Reading a nanobody interface through its mutants

The target is a DUF1653 domain-containing protein from Neisseriaceae, possibly just one domain of it.

Target sequence: MSSNETSKPTEGFYIEASFDRIIAKEKKDREGNTYKAYYVGVIVRTEEATSLYQLKTKSPELYTKYKSGDPLRVRVMPRAFKDFLYFTIVE

Starting nanobody: EVQLVESGGGLVQAGGSLRLFCAASGFTTSSSIMAWLRQAPGKRREWVALINFNDSTAYADSVKDRFTISRDNAKNTVSLQMNSLKPEDTAIYFCARIRFGFVALWGQGTQVTVSS

In silico complex, binder last:
Amino acid sequence: MSSNETSKPTEGFYIEASFDRIIAKEKKDREGNTYKAYYVGVIVRTEEATSLYQLKTKSPELYTKYKSGDPLRVRVMPRAFKDFLYFTIVE
Amino acid sequence: EVQLVESGGGLVQAGGSLRLFCAASGFTTSSSIMAWLRQAPGKRREWVALINFNDSTAYADSVKDRFTISRDNAKNTVSLQMNSLKPEDTAIYFCARIRFGFVALWGQGTQVTVSS
Repeated sequence: MSSNETSKPTEGFYIEASFDRIIAKEKKDREGNTYKAYYVGVIVRTEEATSLYQLKTKSPELYTKYKSGDPLRVRVMPRAFKDFLYFTIVE
Repeated sequence: EVQLVESGGGLVQAGGSLRLFCAASGFTTSSSIMAWLRQAPGKRREWVALINFNDSTAYADSVKDRFTISRDNAKNTVSLQMNSLKPEDTAIYFCARIRFGFVALWGQGTQVTVSS
């Protein structure tokens, strides 16, 4: 069960997409203080459809250099919250 | 109309295997990230397996190496092969379509019961 190369660079769940924009959403903590949650909006185009995804990030500054349409490949981790499943970018 | 229908659940002895199926209508499964989640009695729903647009996959640690998610584009189905089942795997299993980074559509679920 060997691979042609080491398999380490492909570990994890990756989304390959085009960067769209950084999205900020206001949230409130338990004390009523507002804070912003940040997302990387991405577009995945297949032969049959265009799909939009919002990927939560703790580090929006890493994405300020991207322009709409730039290729992006990010590792994500799924998180469950109530009846929601969302993706958080790892890194 | 957009719909997900799960099937293949049942009663199985520990160590056994089951294969779950998720039939999609109203959209093509290859246009979305698809997932299996499960909910055991008295517990919150948890994710189990994911399959991406390019068929790459991810698994929860508790099922890694025992469960395999796959997609059949010709039948527009997603399946979950479950091997080496344990009583802890007892749950209702749901197929889900992920859009915008959120669960956009759930099936009704199929019960899996693993007896010791």

Both chains are numbered sequentially, without an antibody numbering scheme. All structures and binding effects here are computed, not measured.

The nanobody sits mainly against the target's strands. Binder Ile33 in CDR1, Leu50 in CDR2 and framework Trp47 together cover a largely hydrophobic patch: target Phe13, Ile15, Tyr53, Pro78, Leu85 and Phe87. CDR2 also hydrogen bonds to the backbone of target Tyr14, while CDR3 reaches target Leu52 and Tyr86.

We begin with serine 31 to histidine, serine 56 to tyrosine, isoleucine 98 to tryptophan and arginine 99 to leucine. Binder Ser31 hydrogen bonds to target Ser51, Ile98 contacts target Tyr53, Leu85 and Phe87, and the other two make only glancing contact. According to the prediction, the mutant is no better or worse at holding the target. Binder Tyr56 gains hydrogen bonds to target Glu16 and Arg73, but those to Ser51 and Tyr53 at the changed positions disappear, so gains and losses may cancel.

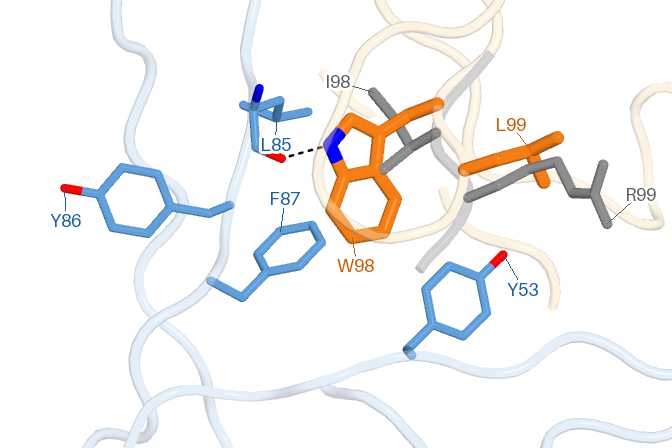
Isoleucine 98 to tryptophan and arginine 99 to leucine near target Tyr53, Leu85 and Phe87, with old side chains gray, new ones orange and target residues blue. The close-ups each come from a single predicted structure, whose polar contacts are dashed; the text counts only contacts that most of the models share.

Next come serine 32 to threonine, glycine 101 to leucine, phenylalanine 102 to valine and valine 103 to histidine. Of these, only binder Phe102 rests against the target, at Tyr86. The predicted effect on binding is neutral. Binder Leu101 now meets target Gln54 and Val102 meets target Phe84, apparently an even trade.

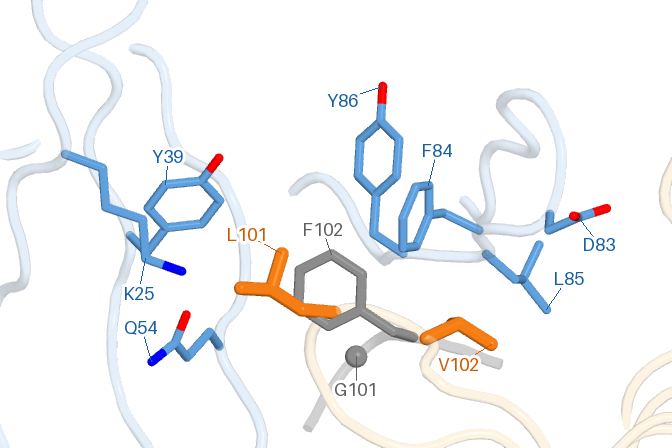
Phenylalanine 102 to valine and glycine 101 to leucine near target Gln54, Phe84 and Tyr86.

Now take threonine 28 to asparagine, serine 31 to threonine, leucine 50 to glutamine and isoleucine 98 to leucine. Binder Thr28 touches target Glu48, Ser31 bonds to target Ser51, and Leu50 and Ile98 lie on the hydrophobic patch. As I read the prediction, this is a loss for binding. No reliable pose emerges, so the contacts cannot tell us why.

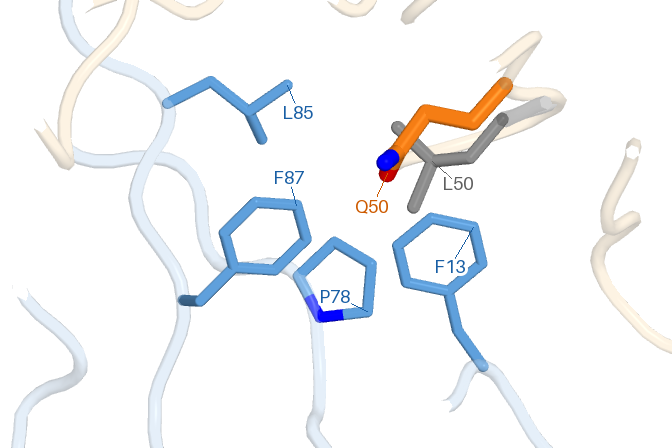
Leucine 50 to glutamine near target Phe13, Pro78 and Phe87.

Consider leucine 50 to glutamine alone, at a position touching target Phe13, Pro78 and Phe87. The prediction makes this mutant worse at holding the target, again with an uncertain pose. This change is therefore enough to do harm, probably because a polar amide is poorly satisfied among nonpolar rings.

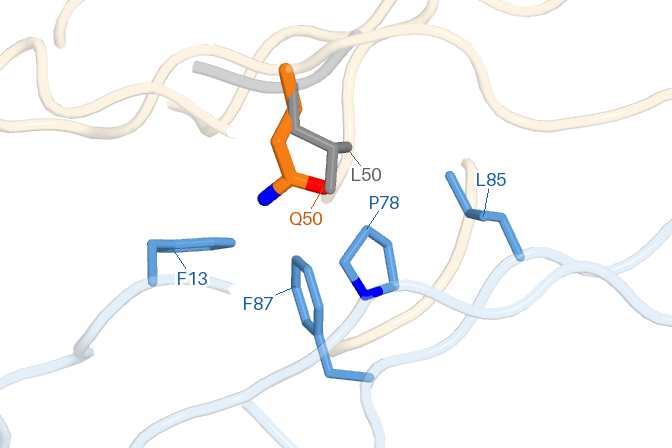
Leucine 50 to glutamine beside target Phe13, Pro78, Leu85 and Phe87.

The next mutant combines phenylalanine 53 to tryptophan and asparagine 54 to serine in CDR2 with phenylalanine 100 to asparagine and phenylalanine 102 to glycine in CDR3. The old residues respectively lie against target Val44 and Tyr53, graze Glu16, contact Leu52 and rest on Tyr86. The computed verdict is strongly favorable, and this becomes the best design so far, with all four changes carried forward.

Binder Trp53 keeps the old contacts and adds target Ile15 and a hydrogen bond to the Glu16 backbone, as suits a larger ring with an NH donor. Binder Asn100 bonds to the target's Gln54 backbone, and unchanged Ser56 to its Tyr14 backbone. These bonds plausibly help, but no single change can claim the credit.

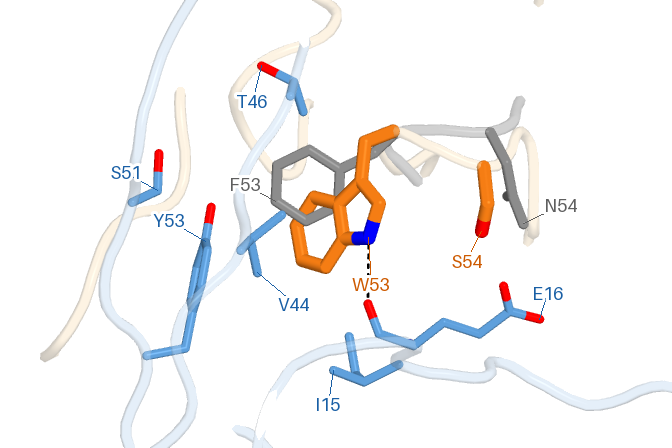
Phenylalanine 53 to tryptophan and asparagine 54 to serine near target Ile15, Glu16, Val44 and Tyr53.

On this new background we try leucine 50 to lysine, where the leucine touches target Phe13 and Pro78. I read the prediction as a large loss for binding. There is no dependable pose, but burying a charge here would likely be costly, in keeping with the glutamine result.

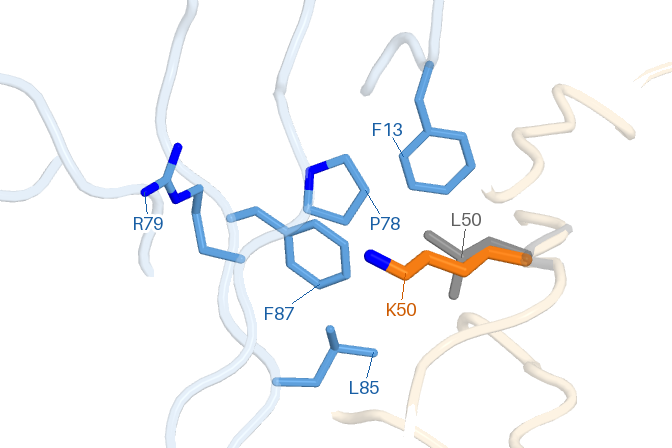
Leucine 50 to lysine near target Phe13 and Pro78, with the mutant laid onto the earlier design's pose.

Now combine serine 32 to tyrosine, asparagine 52 to serine, isoleucine 98 to valine and valine 103 to arginine. Binder Asn52 bonds to the target's Tyr14 backbone and Ile98 to its Tyr53, while the other two hardly make contact. According to the prediction, the mutant holds the target less well. Both bonds vanish, as does that from binder Trp53 to target Glu16. New contacts with target Ala49 and Phe84 seem not to compensate.

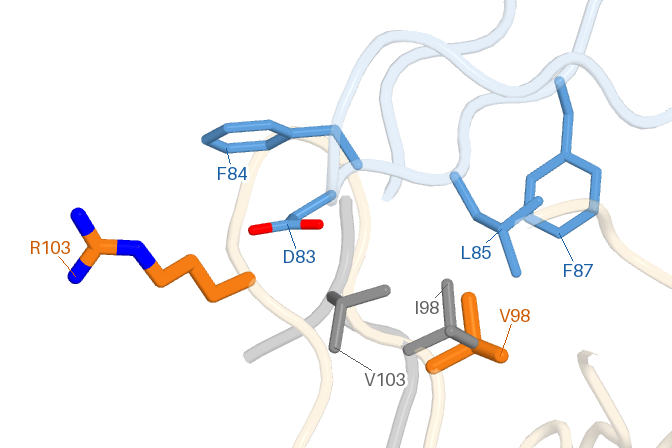
Isoleucine 98 to valine and valine 103 to arginine near target Phe84, Leu85 and Phe87.

We turn to isoleucine 33 to phenylalanine, asparagine 52 to glutamine, serine 56 to threonine and threonine 57 to valine. All four lie by target Phe13, Thr57 only loosely, and binder Ile33 also contacts target Tyr53 and Phe87. The modelled effect is strongly unfavorable. Binder Gln52 keeps its bond to target Tyr14, but Thr56 does not, and Phe33 loses target Tyr53. Bonds to target Ser51 and Glu16 also go, suggesting that the whole fit is disturbed.

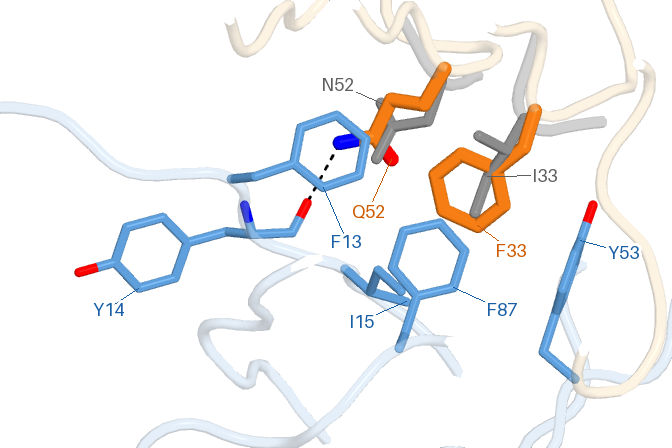
Isoleucine 33 to phenylalanine and asparagine 52 to glutamine near target Phe13, Tyr14 and Tyr53.

Next are asparagine 52 to serine, tryptophan 53 to phenylalanine, serine 56 to asparagine and arginine 99 to leucine. The first three bond to the target backbone at Tyr14 or Glu16, while Arg99 skims target Tyr53. To my eye, the prediction shows a loss for binding. Binder Asn56 preserves its bond, but Ser52 does not, and Phe53 gives up target Ile15 and Glu16. The weakened CDR2 bonding is a plausible cause.

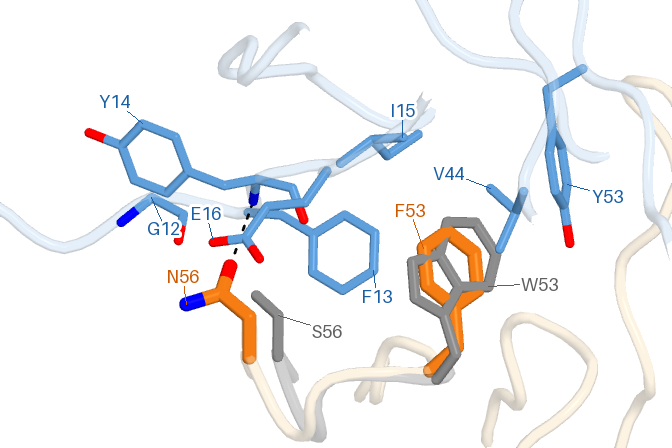
Tryptophan 53 to phenylalanine and serine 56 to asparagine near target Tyr14, Ile15 and Glu16.

Take serine 54 to tyrosine, where the serine only brushes target Glu16. The prediction makes the binder much worse at holding the target. The ring lies against Glu16, while binder Ser56 loses target Phe13 and binder Asn100 loses target Tyr53. Its bulk may displace the binder, though these contacts hardly explain so large a drop.

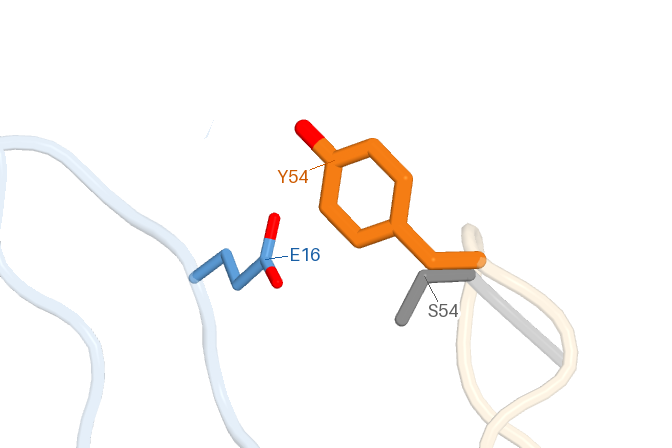
Serine 54 to tyrosine beside target Glu16.

Then come serine 30 to tyrosine, serine 31 to tyrosine, isoleucine 51 to leucine and glycine 102 to lysine. Only binder Ser31 has a firm contact, its bond to target Ser51. The computed outcome is very unfavorable. Binder Tyr31 reaches target Thr46 and Glu48, and Lys102 reaches target Asp83 and Phe84. However, the Ser51 bond goes, along with binder Ile33's bond to target Tyr53, so peripheral contacts may come at the center's expense.

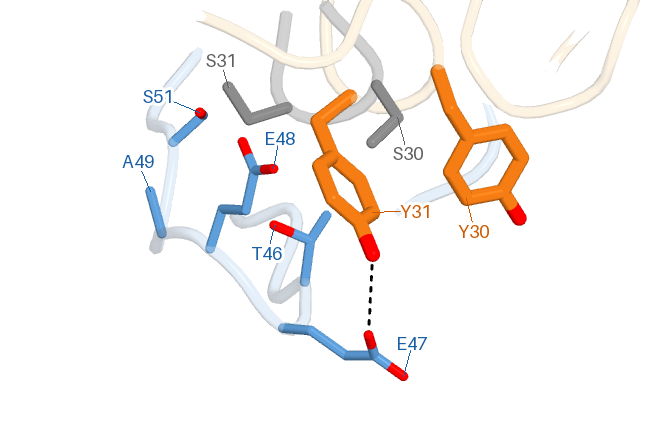
Serine 31 to tyrosine and serine 30 to tyrosine near target Thr46, Glu48 and Ser51.

Consider isoleucine 33 to leucine, serine 56 to aspartate, threonine 57 to proline and alanine 58 to valine. These positions surround target Phe13, with binder Ile33 bonded to target Tyr53 and Ser56 to target Tyr14. I see a large predicted loss for binding. Binder Leu33 and Val58 still meet Phe13, but both bonds disappear. Proline may also distort the CDR2 backbone, although we cannot separate the causes.

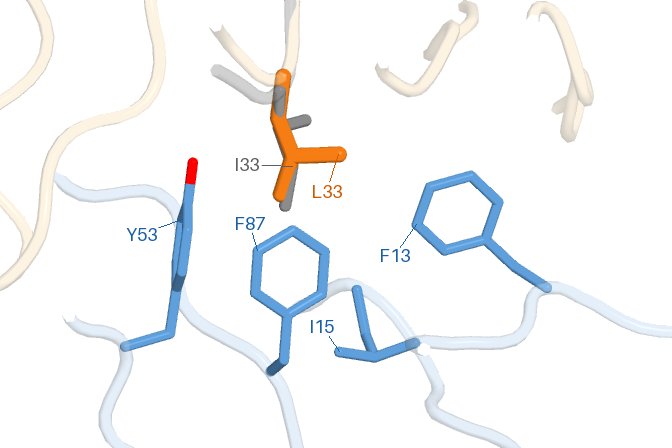
Isoleucine 33 to leucine among target Phe13, Ile15, Tyr53 and Phe87.

Serine 56 to glycine, made alone, changes a residue that touches target Phe13 and bonds to the Tyr14 backbone. According to the prediction, the binder holds the target less well. Glycine loses the bond and nearly all the contact, suggesting that this small polar side chain is useful, though added flexibility could also matter.

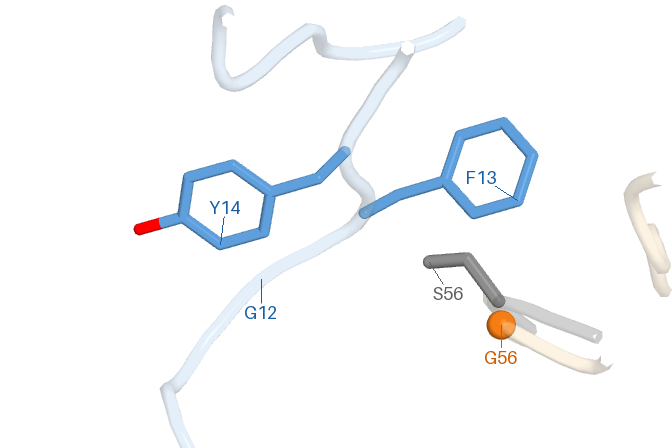
Serine 56 to glycine near target Phe13 and Tyr14.

Now take isoleucine 33 to leucine, leucine 50 to serine, alanine 58 to proline and asparagine 100 to histidine. The first three touch target Phe13, and binder Asn100 contacts target Tyr53 and Gln54. The predicted effect is strongly unfavorable, with no trustworthy pose. A polar residue at binder position 50 fits the earlier pattern, but any of the four could contribute.

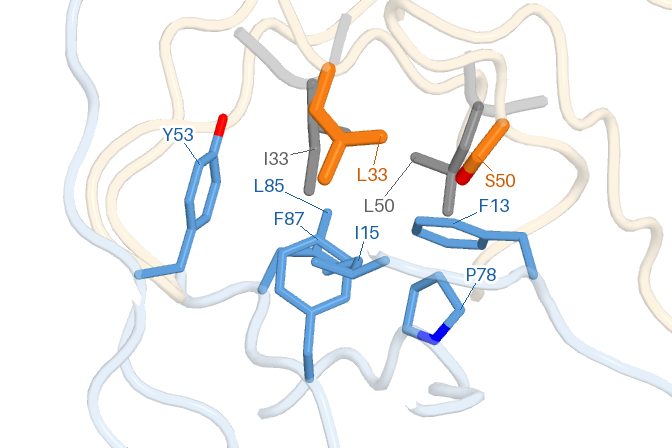
Isoleucine 33 to leucine and leucine 50 to serine near target Phe13, Tyr53, Pro78 and Phe87.

Arginine 99 to alanine shortens a CDR3 residue that scarcely reaches target Tyr53. As I read the prediction, this is a non-event for binding, and the best design so far keeps its arginine. Alanine makes the same faint contact, so the long charged side chain probably contributes little.

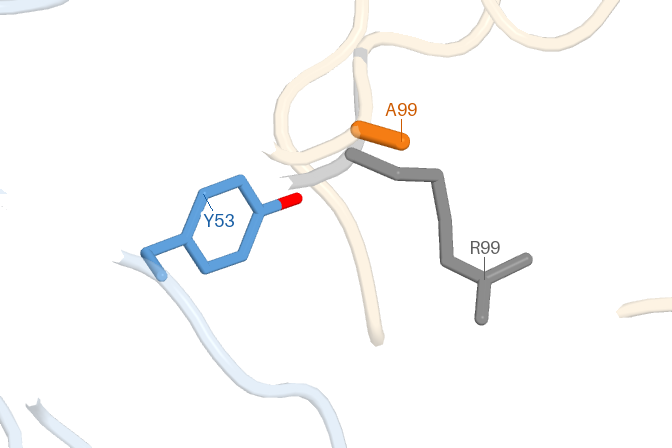
Arginine 99 to alanine near target Tyr53.

Alanine 104 to leucine changes a CDR3 position with no consistent target contact. The prediction makes the binder better at holding the target, and the change is kept. Binder Leu104 meets target Asp83 and Leu85, and framework Trp106 now touches Asp83 too. The longer nonpolar side chain likely fills space beside Leu85, extending the hydrophobic patch.

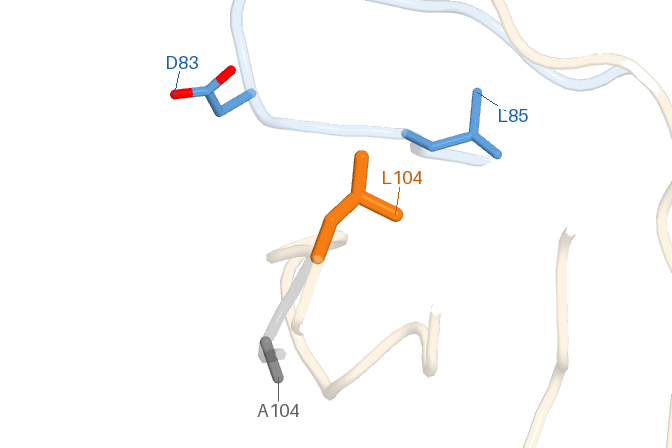
Alanine 104 to leucine near target Asp83 and Leu85.

This mutant is the best overall, with a confidently modelled interface and far better predicted binding than the start. It carries binder Trp53, Ser54, Asn100, Gly102 and Leu104.

Final nanobody: EVQLVESGGGLVQAGGSLRLFCAASGFTTSSSIMAWLRQAPGKRREWVALINWSDSTAYADSVKDRFTISRDNAKNTVSLQMNSLKPEDTAIYFCARIRNGGVLLWGQGTQVTVSS

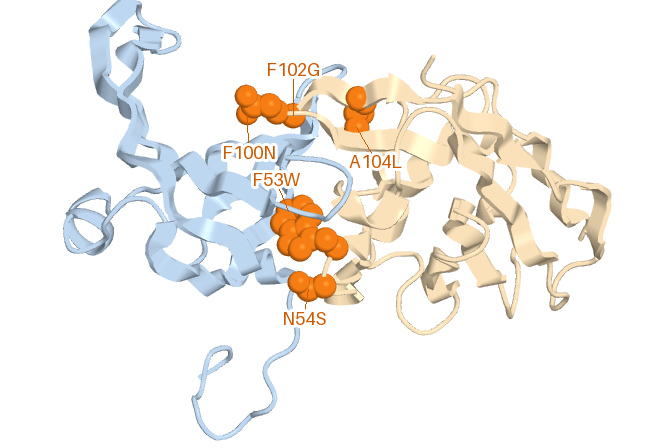
The final complex, with the target pale blue, the binder pale orange and side chains that differ from the start as orange spheres.

What does this target want? The predictions favor nonpolar cover for its Phe13, Pro78, Leu85 and Phe87, supplied by binder Ile33, Trp47, Leu50 and Ile98 and extended by Leu104. The evidence is most direct for the two leucines. They also favor hydrogen bonds to the target backbone, from polar binder Asn52 and Ser56 to Tyr14 and from Trp53 to Glu16, although only Ser56 is changed alone. Binder Asn100 and Gly102 belong to the favored combination without being individually established, and position 99 tolerates alanine.

The predictions argue against polar or charged residues at binder position 50, a bulky ring at 54 and glycine at 56. They also discourage combinations that add contacts at the rim while giving up the hydrogen bonds to target Tyr14 and Tyr53.